# Nanobody swaps against a GAE domain-containing protein

The target was a GAE domain-containing protein from Actinomycetota.

Target sequence: MLAITEDAAAAIESIVSSSGLPAGAGLRITQELNMEAEGKARTDLRLSLVESAEAGDQVLEGTQIFLEPEAAEFLDNKLLDADVEGEEVRFSLDVQAESL

Starting nanobody, numbered sequentially along the chain: QVQLQESGGGLVQAGGSLRLSCAASGRTSSIYVMGWFRQAPGKEREFVATVFWRSGKTVYADFVKGRFTLSRDNAKNMVYLQMNSLKPEDTAVYYCGAIDRYNGDLGYADFDYWGQGTQVTVSS

The two are predicted to dock like this:
């Protein structure tokens, strides 16, 4: 399951609360196919502000984060963090620490 | 560690149909996405259709417009592309591509495994 820092949770709450969207809104994380130069292809994560979760989304407990099923699979071992500088928010991913 | 082998290409008249197959072998338990790309002479490779392996969610390029249908057989590690209403513009080498769940960076995953390609020629 995707883990989230307190900083990232707070940043997302702030973004959603200032959006003017209805109760139930959140940030949806999806997978997008992109074609790169020289015929390279990859999937990229995309964050979108949405009015509600879609059917089948994973909703992270205690957050306003909605994961498309394919994104949830990709993010299962990841940690979402945010760095806030003034009004700028930068999201980042890391791998969760494994217990030994 | 994933090997891909396409089959089913050939020559067909406009309006005709072909079914392409792609067999995956090797460490197939790590497949995350599998699908079809094509490249016409003098052009860059372009996306045709992909499927997320566990969920079965499919994504099609806009030019497909319902003419092509991607299907999968997870037990056999096979992906199929049913191509109907073929046009001369569909003439290309068709490649099977795959994403291994463990290939890529933290925010993206690359199509790093490719087959040799199969030629599809649509005559007018």

All structures and outcomes here came from computed predictions, not from measurements.

## R54L and L106F

In the starting binder, R54 in CDR2 formed a salt bridge with target E73, and L106 in CDR3 rested against target K78, L93 and D94. As for R54L with L106F, the mutant was predicted to bind far more loosely. It had no reliable pose. The lost charge, the bulkier ring or both may have been responsible.

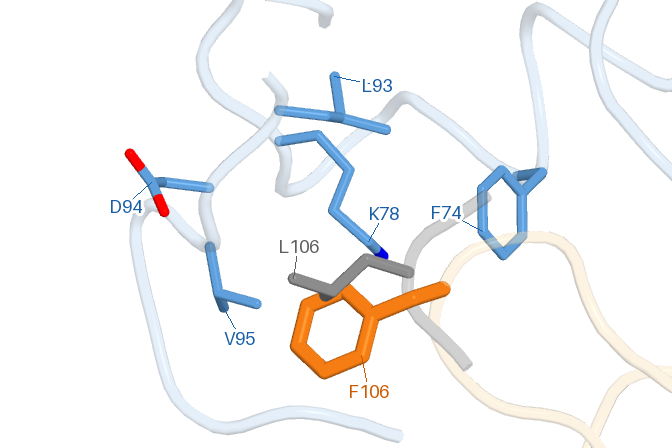
Binder L106F near target F74, K78, L93 and D94, with the old side chain gray, the new one orange and target residues blue. Each close-up shows one of several predicted models, with close polar atoms joined by dashes; the discussion ignores those that don't recur across predictions.

## R54N

This swap replaced only the binder arginine that paired with target E73. With R54N in place, the binder was predicted to outbind the starting design, and it became the incumbent. N54 hydrogen-bonded to target E73 and packed against it. The salt bridge therefore seemed dispensable when a shorter, neutral side chain could engage the same glutamate.

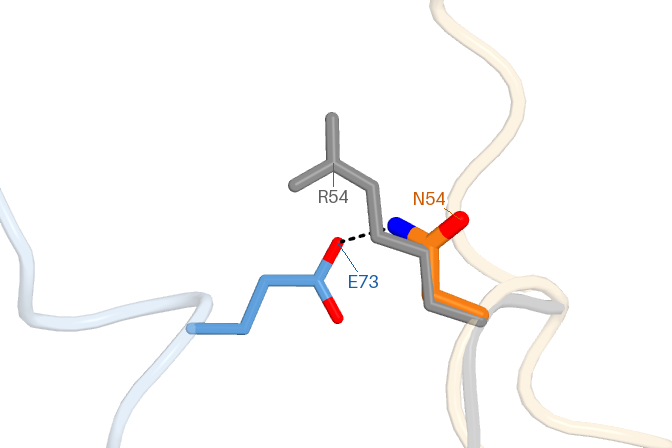
Binder R54N beside target E73.

## L106I

Binder L106, which lay against target K78, L93 and D94, became its isomer. The L106I change seemed to hurt predicted binding badly. The mutant could not be placed with confidence. Since size and hydrophobicity hardly changed, shape probably mattered: isoleucine branches closer to the backbone than leucine does.

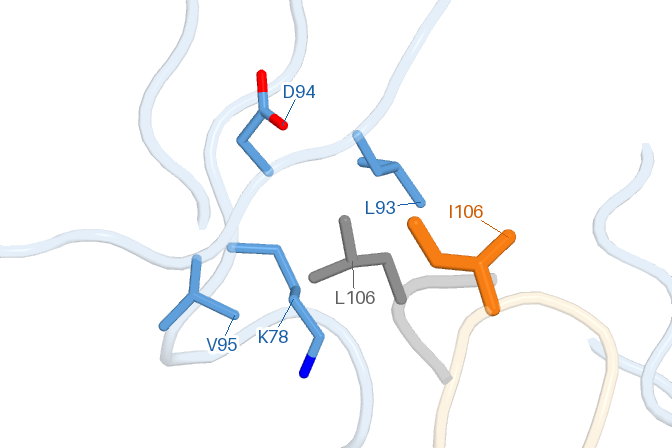
Binder L106I among target K78, L93, D94 and V95.

## Y32R and A109P

Binder Y32 in CDR1 hydrogen-bonded to target Q31 and the E70 backbone and leaned on E73 and F74. Binder A109 in CDR3 shared a backbone hydrogen bond with target T43. Under Y32R and A109P, predicted affinity fell steeply. No dependable pose emerged. Arginine removed an aromatic ring and proline removed a backbone NH, so either could have disrupted the interface.

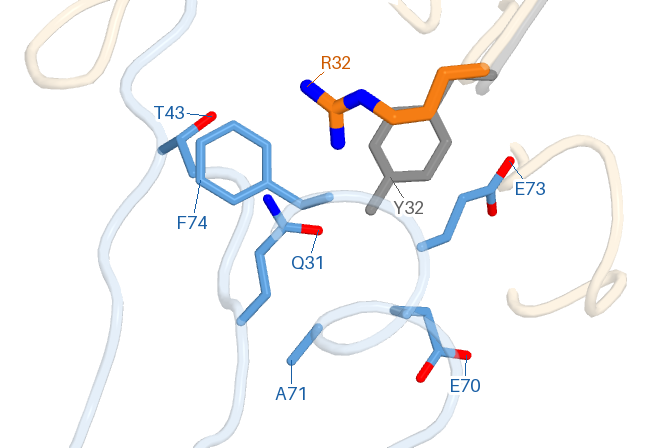
Binder Y32R near target Q31, E70, E73 and F74.

## A109T

Here binder A109, the backbone partner of target T43, became threonine. Introducing A109T decreased predicted affinity relative to the incumbent. The pose shifted, and T109 bonded to the backbone of target A41 instead. The binder's framework lost contacts with target L33, M35 and A41 and gained others with E38 and G39. A side chain branching so near the backbone may have fitted the original alignment poorly.

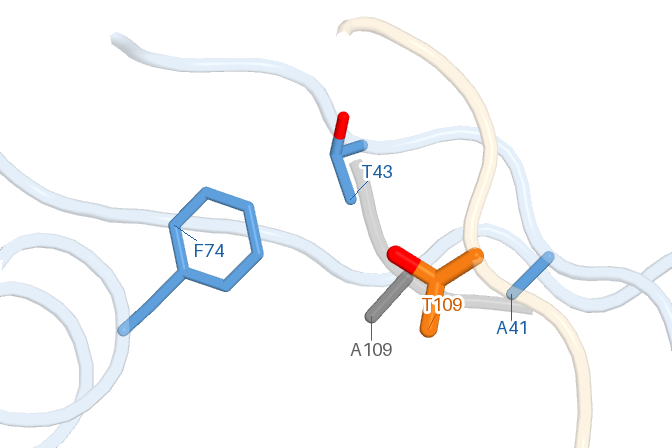
Binder A109T with target A41, T43 and F74.

## R101F

In the incumbent, R101 of CDR3 only grazed target E73. As for R101F, this mutant was predicted to bind far more loosely. F101 packed against target E73, while binder I99 lost its contact with target T43. A nonpolar ring was probably a poor neighbor for glutamate, although the contacts did not explain so large a drop.

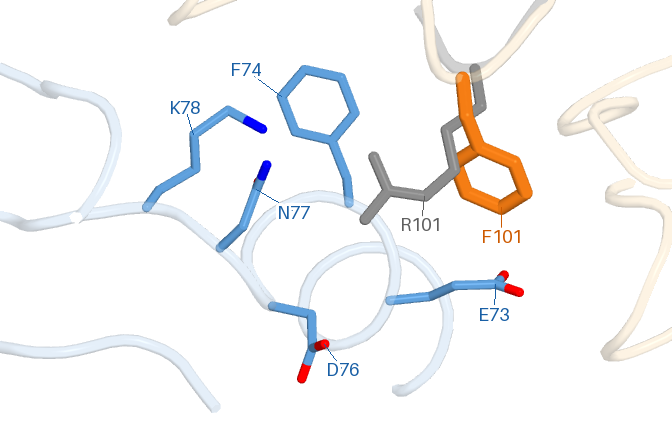
Binder R101F near target E73, F74, D76 and N77.

## R101D and D110S

Both CDR3 residues made only glancing contact, binder R101 with target E73 and binder D110 with target A41 and R42. With R101D and D110S in place, the modelled binder appeared to underperform the incumbent. D101 had no stable contact, and S110 brushed target G39 and K40. The pose moved, separating binder Y32 from target F74 and binder F37 from target M35 and A41. Repulsion between D101 and target E73 was plausible, but neither swap was tested alone.

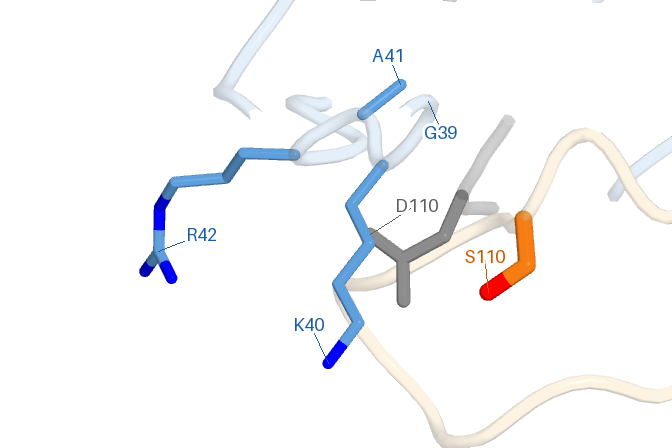
Binder D110S beside target G39, K40, A41 and R42.

## Y32I and L106F

Binder Y32 engaged target Q31, E70, E73 and F74, while binder L106 covered target K78, L93 and D94. Together, Y32I and L106F seemed to hurt predicted binding severely. The pose was too uncertain to read. Isoleucine lacked tyrosine's ring and hydroxyl, and phenylalanine may have crowded the leucine site, but their effects could not be separated.

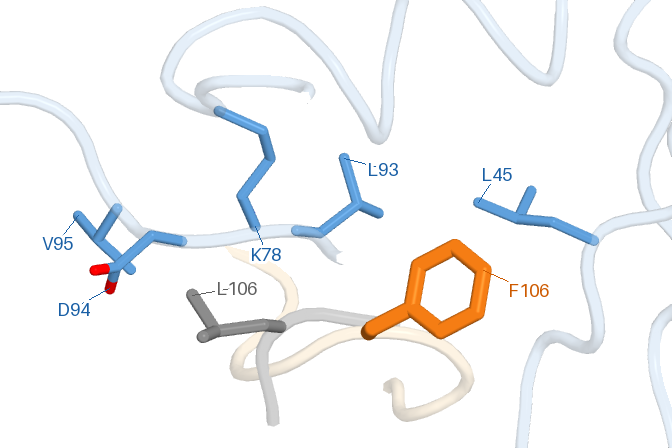
Binder L106F among target L45, K78, L93 and D94.

## R101G and Y108V

Binder R101 skimmed target E73, and binder Y108, also in CDR3, lay across target R42 and D44. Under R101G and Y108V, computed affinity went down sharply. There was no trustworthy pose to inspect. Valine may have been too small to cover the tyrosine's patch, and glycine may have loosened the loop.

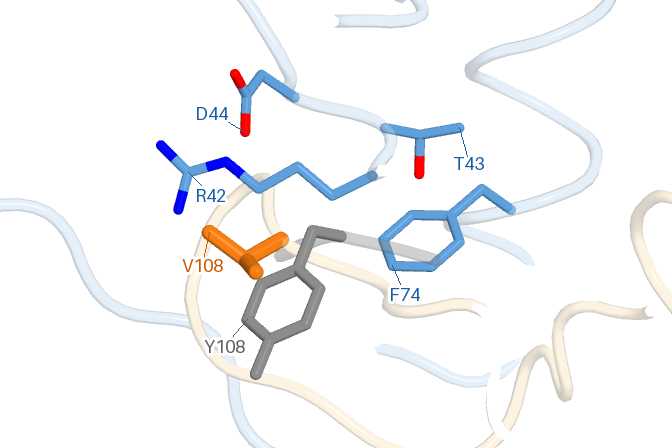
Binder Y108V near target R42, T43 and D44.

## I99L

Binder I99 in CDR3 packed against target T43. Introducing I99L lowered the binder's predicted affinity. L99 made no lasting target contact, and the pose slid. Binder F52 also left target T43, and the framework traded contacts at target L33 and A41 for E38 and G39, much as with A109T. Isoleucine's particular shape probably helped keep the binder seated on this strand.

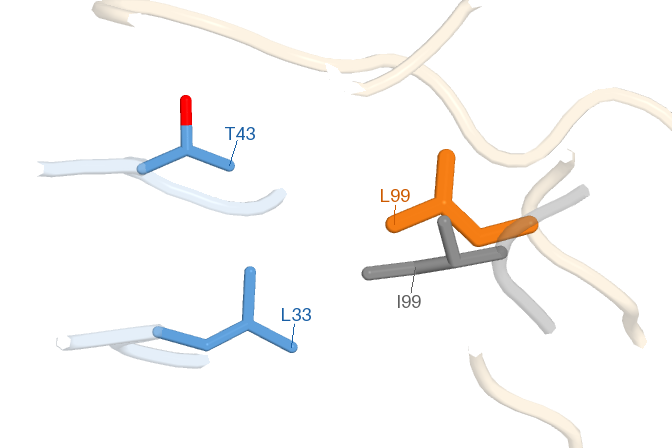
Binder I99L with target L33 and T43.

## S55N

Binder S55 in CDR2 both hydrogen-bonded to target E70 and nestled against it. As for S55N, the mutant was expected to bind more loosely than the incumbent. N55 kept the hydrogen bond but not the packing, and binder F52 lost target T43. A new salt bridge from binder K57 to target E70 and a contact from binder A109 to target F74 did not compensate. The smaller serine may have allowed a closer fit against this helix.

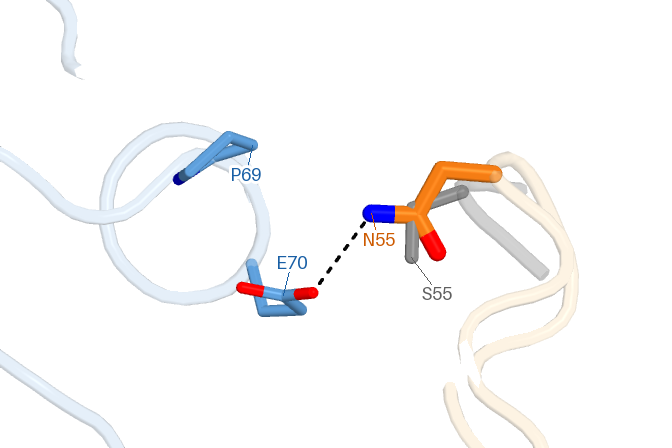
Binder S55N beside target P69 and E70.

## R101N and A109L

Binder R101 lightly touched target E73, and binder A109 bonded to the backbone of target T43. With R101N and A109L in place, the binder was predicted to fall short of the incumbent. N101 found no steady partner, while L109 kept the backbone bond and reached target F74. Binder K57 gained polar contacts, but binder F37, I99 and G107 lost target M35, T43 and L45, respectively. The larger leucine may have displaced its neighbors, though losing the arginine could also have mattered.

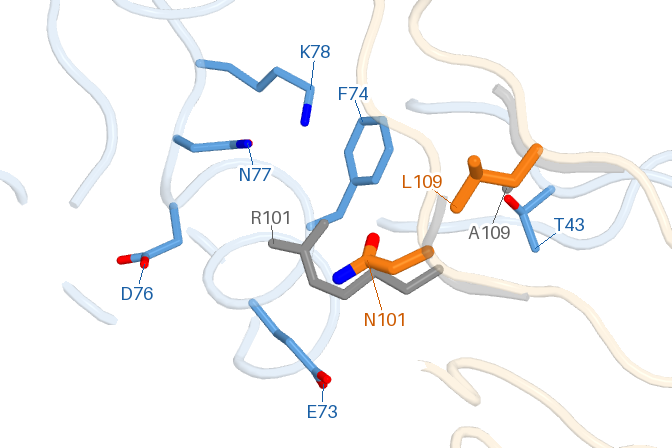
Binder A109L and R101N near target T43, E73 and F74.

## R101Y

This swap put tyrosine in place of binder R101, which scarcely reached target E73. The R101Y change seemed to hurt predicted binding. Y101 packed against target E73 and hydrogen-bonded to its backbone, so the contacts alone did not explain the loss. Arginine's charge may have suited this acidic spot, and the hydroxyl may have made tyrosine less costly than phenylalanine.

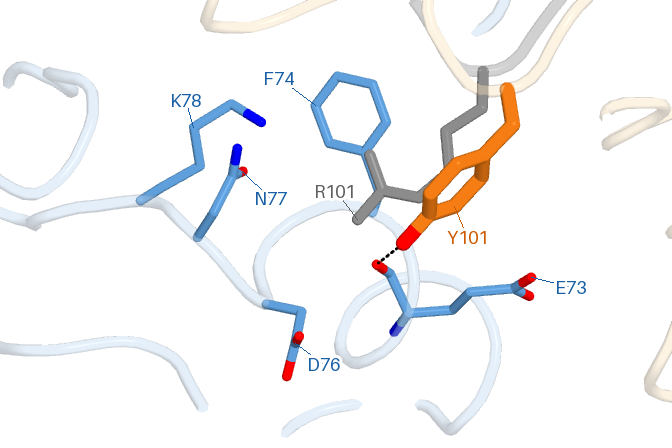
Binder R101Y near target E73, F74, D76 and N77.

## I99H and Y108I

Binder I99 sat on target T43, and binder Y108 on the flanking target residues R42 and D44. Under I99H and Y108I, predicted affinity dropped far below the incumbent's. No convincing pose was found. Both swaps reshaped side chains facing the same strand, and either could have spoiled the fit.

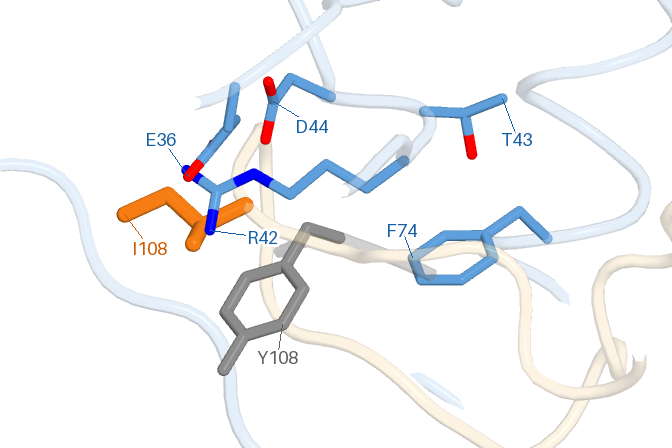
Binder Y108I, laid onto the earlier design's pose, near target R42, T43 and D44.

## V33N and D110T

Binder V33 in CDR1 just brushed target T43, as binder D110 did target A41 and R42. Introducing V33N and D110T increased predicted affinity, and this mutant, still carrying R54N, became the incumbent. N33 remained in marginal contact, whereas T110 packed against target R42. Binder R45 gained target G39, and binder A109 gained target F74. In exchange, binder S55 stopped packing against target E70, and binder G107 lost its backbone bond to target L45. Threonine's closer fit offered one explanation, but neither swap could be credited alone.

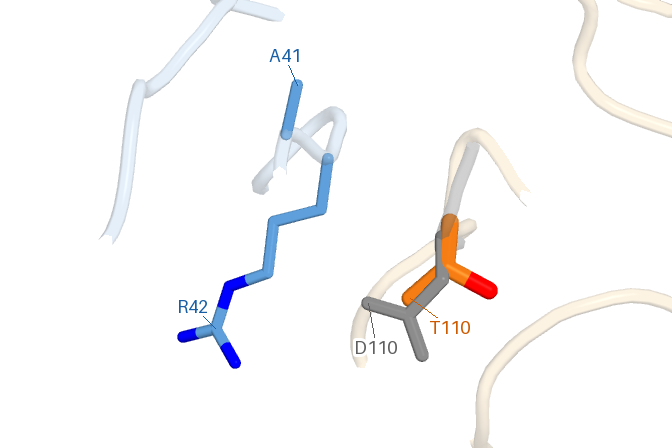
Binder D110T beside target A41 and R42.

## A109G

In the new incumbent, A109 touched target F74 as well as bonding to the backbone of target T43. As for A109G, the mutant was predicted to bind far more loosely. Its placement was unreliable. Glycine could in principle make the same backbone bond, so the missing methyl group or the added flexibility was the likelier cause.

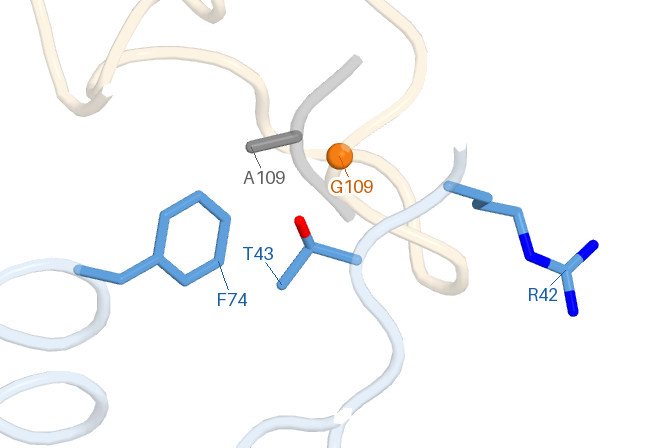
Binder A109G with target R42, T43 and F74.

## N54E and I99V

Binder N54 hydrogen-bonded to target E73, and binder I99 rested on target T43. With N54E and I99V in place, the modelled binder appeared to trail the incumbent by a wide margin. No pose could be assigned with confidence. The new glutamate may have repelled target E73, and valine may have been too short to reach target T43.

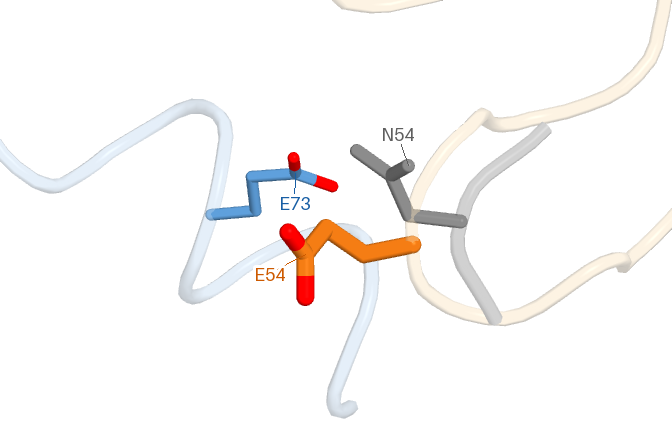
Binder N54E beside target E73.

## The final design: V33N, R54N and D110T

The best design carried these three swaps. It was predicted to bind far better than the starting nanobody, with moderate confidence in its modelled interface.

Final sequence: QVQLQESGGGLVQAGGSLRLSCAASGRTSSIYNMGWFRQAPGKEREFVATVFWNSGKTVYADFVKGRFTLSRDNAKNMVYLQMNSLKPEDTAVYYCGAIDRYNGDLGYATFDYWGQGTQVTVSS

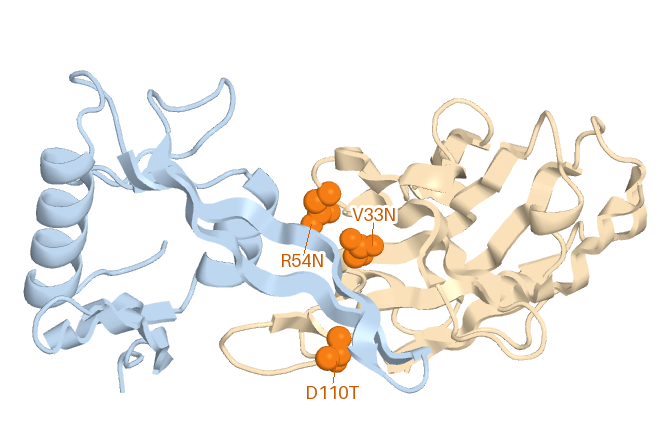
The whole final complex, with the target pale blue, the binder pale orange and the side chains changed by V33N, R54N and D110T as orange spheres.

## What the predictions favored

The predictions favored a CDR3 fitted closely to the target strand from A41 to T43. Binder A109 and F111 supplied backbone hydrogen bonds, while I99, Y108, T110 and F111 supplied packing. Single swaps pointed to exact shapes: isoleucine over leucine at binder position 99, alanine over glycine or threonine at 109, and leucine over isoleucine at 106, which faced target K78, L93 and D94. Binder T110 was favored in combination with N33.

Along the acidic target helix bearing E70 and E73, the preferred binder residues were polar or positive: asparagine at 54, serine at 55 and arginine at 101, which formed a salt bridge with target E73 in the final model. Binder K57 paired with target E68 nearby. The binder's aromatic F37, F47, F52 and F111 were never varied, and Y32 and Y108 changed only in double mutants, all predicted to be far weaker, so the case for keeping these rings was less direct.

The predictions argued against aromatic residues at binder position 101, against even conservative swaps at 99, 106 and 109 and, more tentatively, against acidic side chains facing target E73. They also disfavored the mutants that slid binder F37 off target A41 and onto G39, despite the new contacts those mutants made.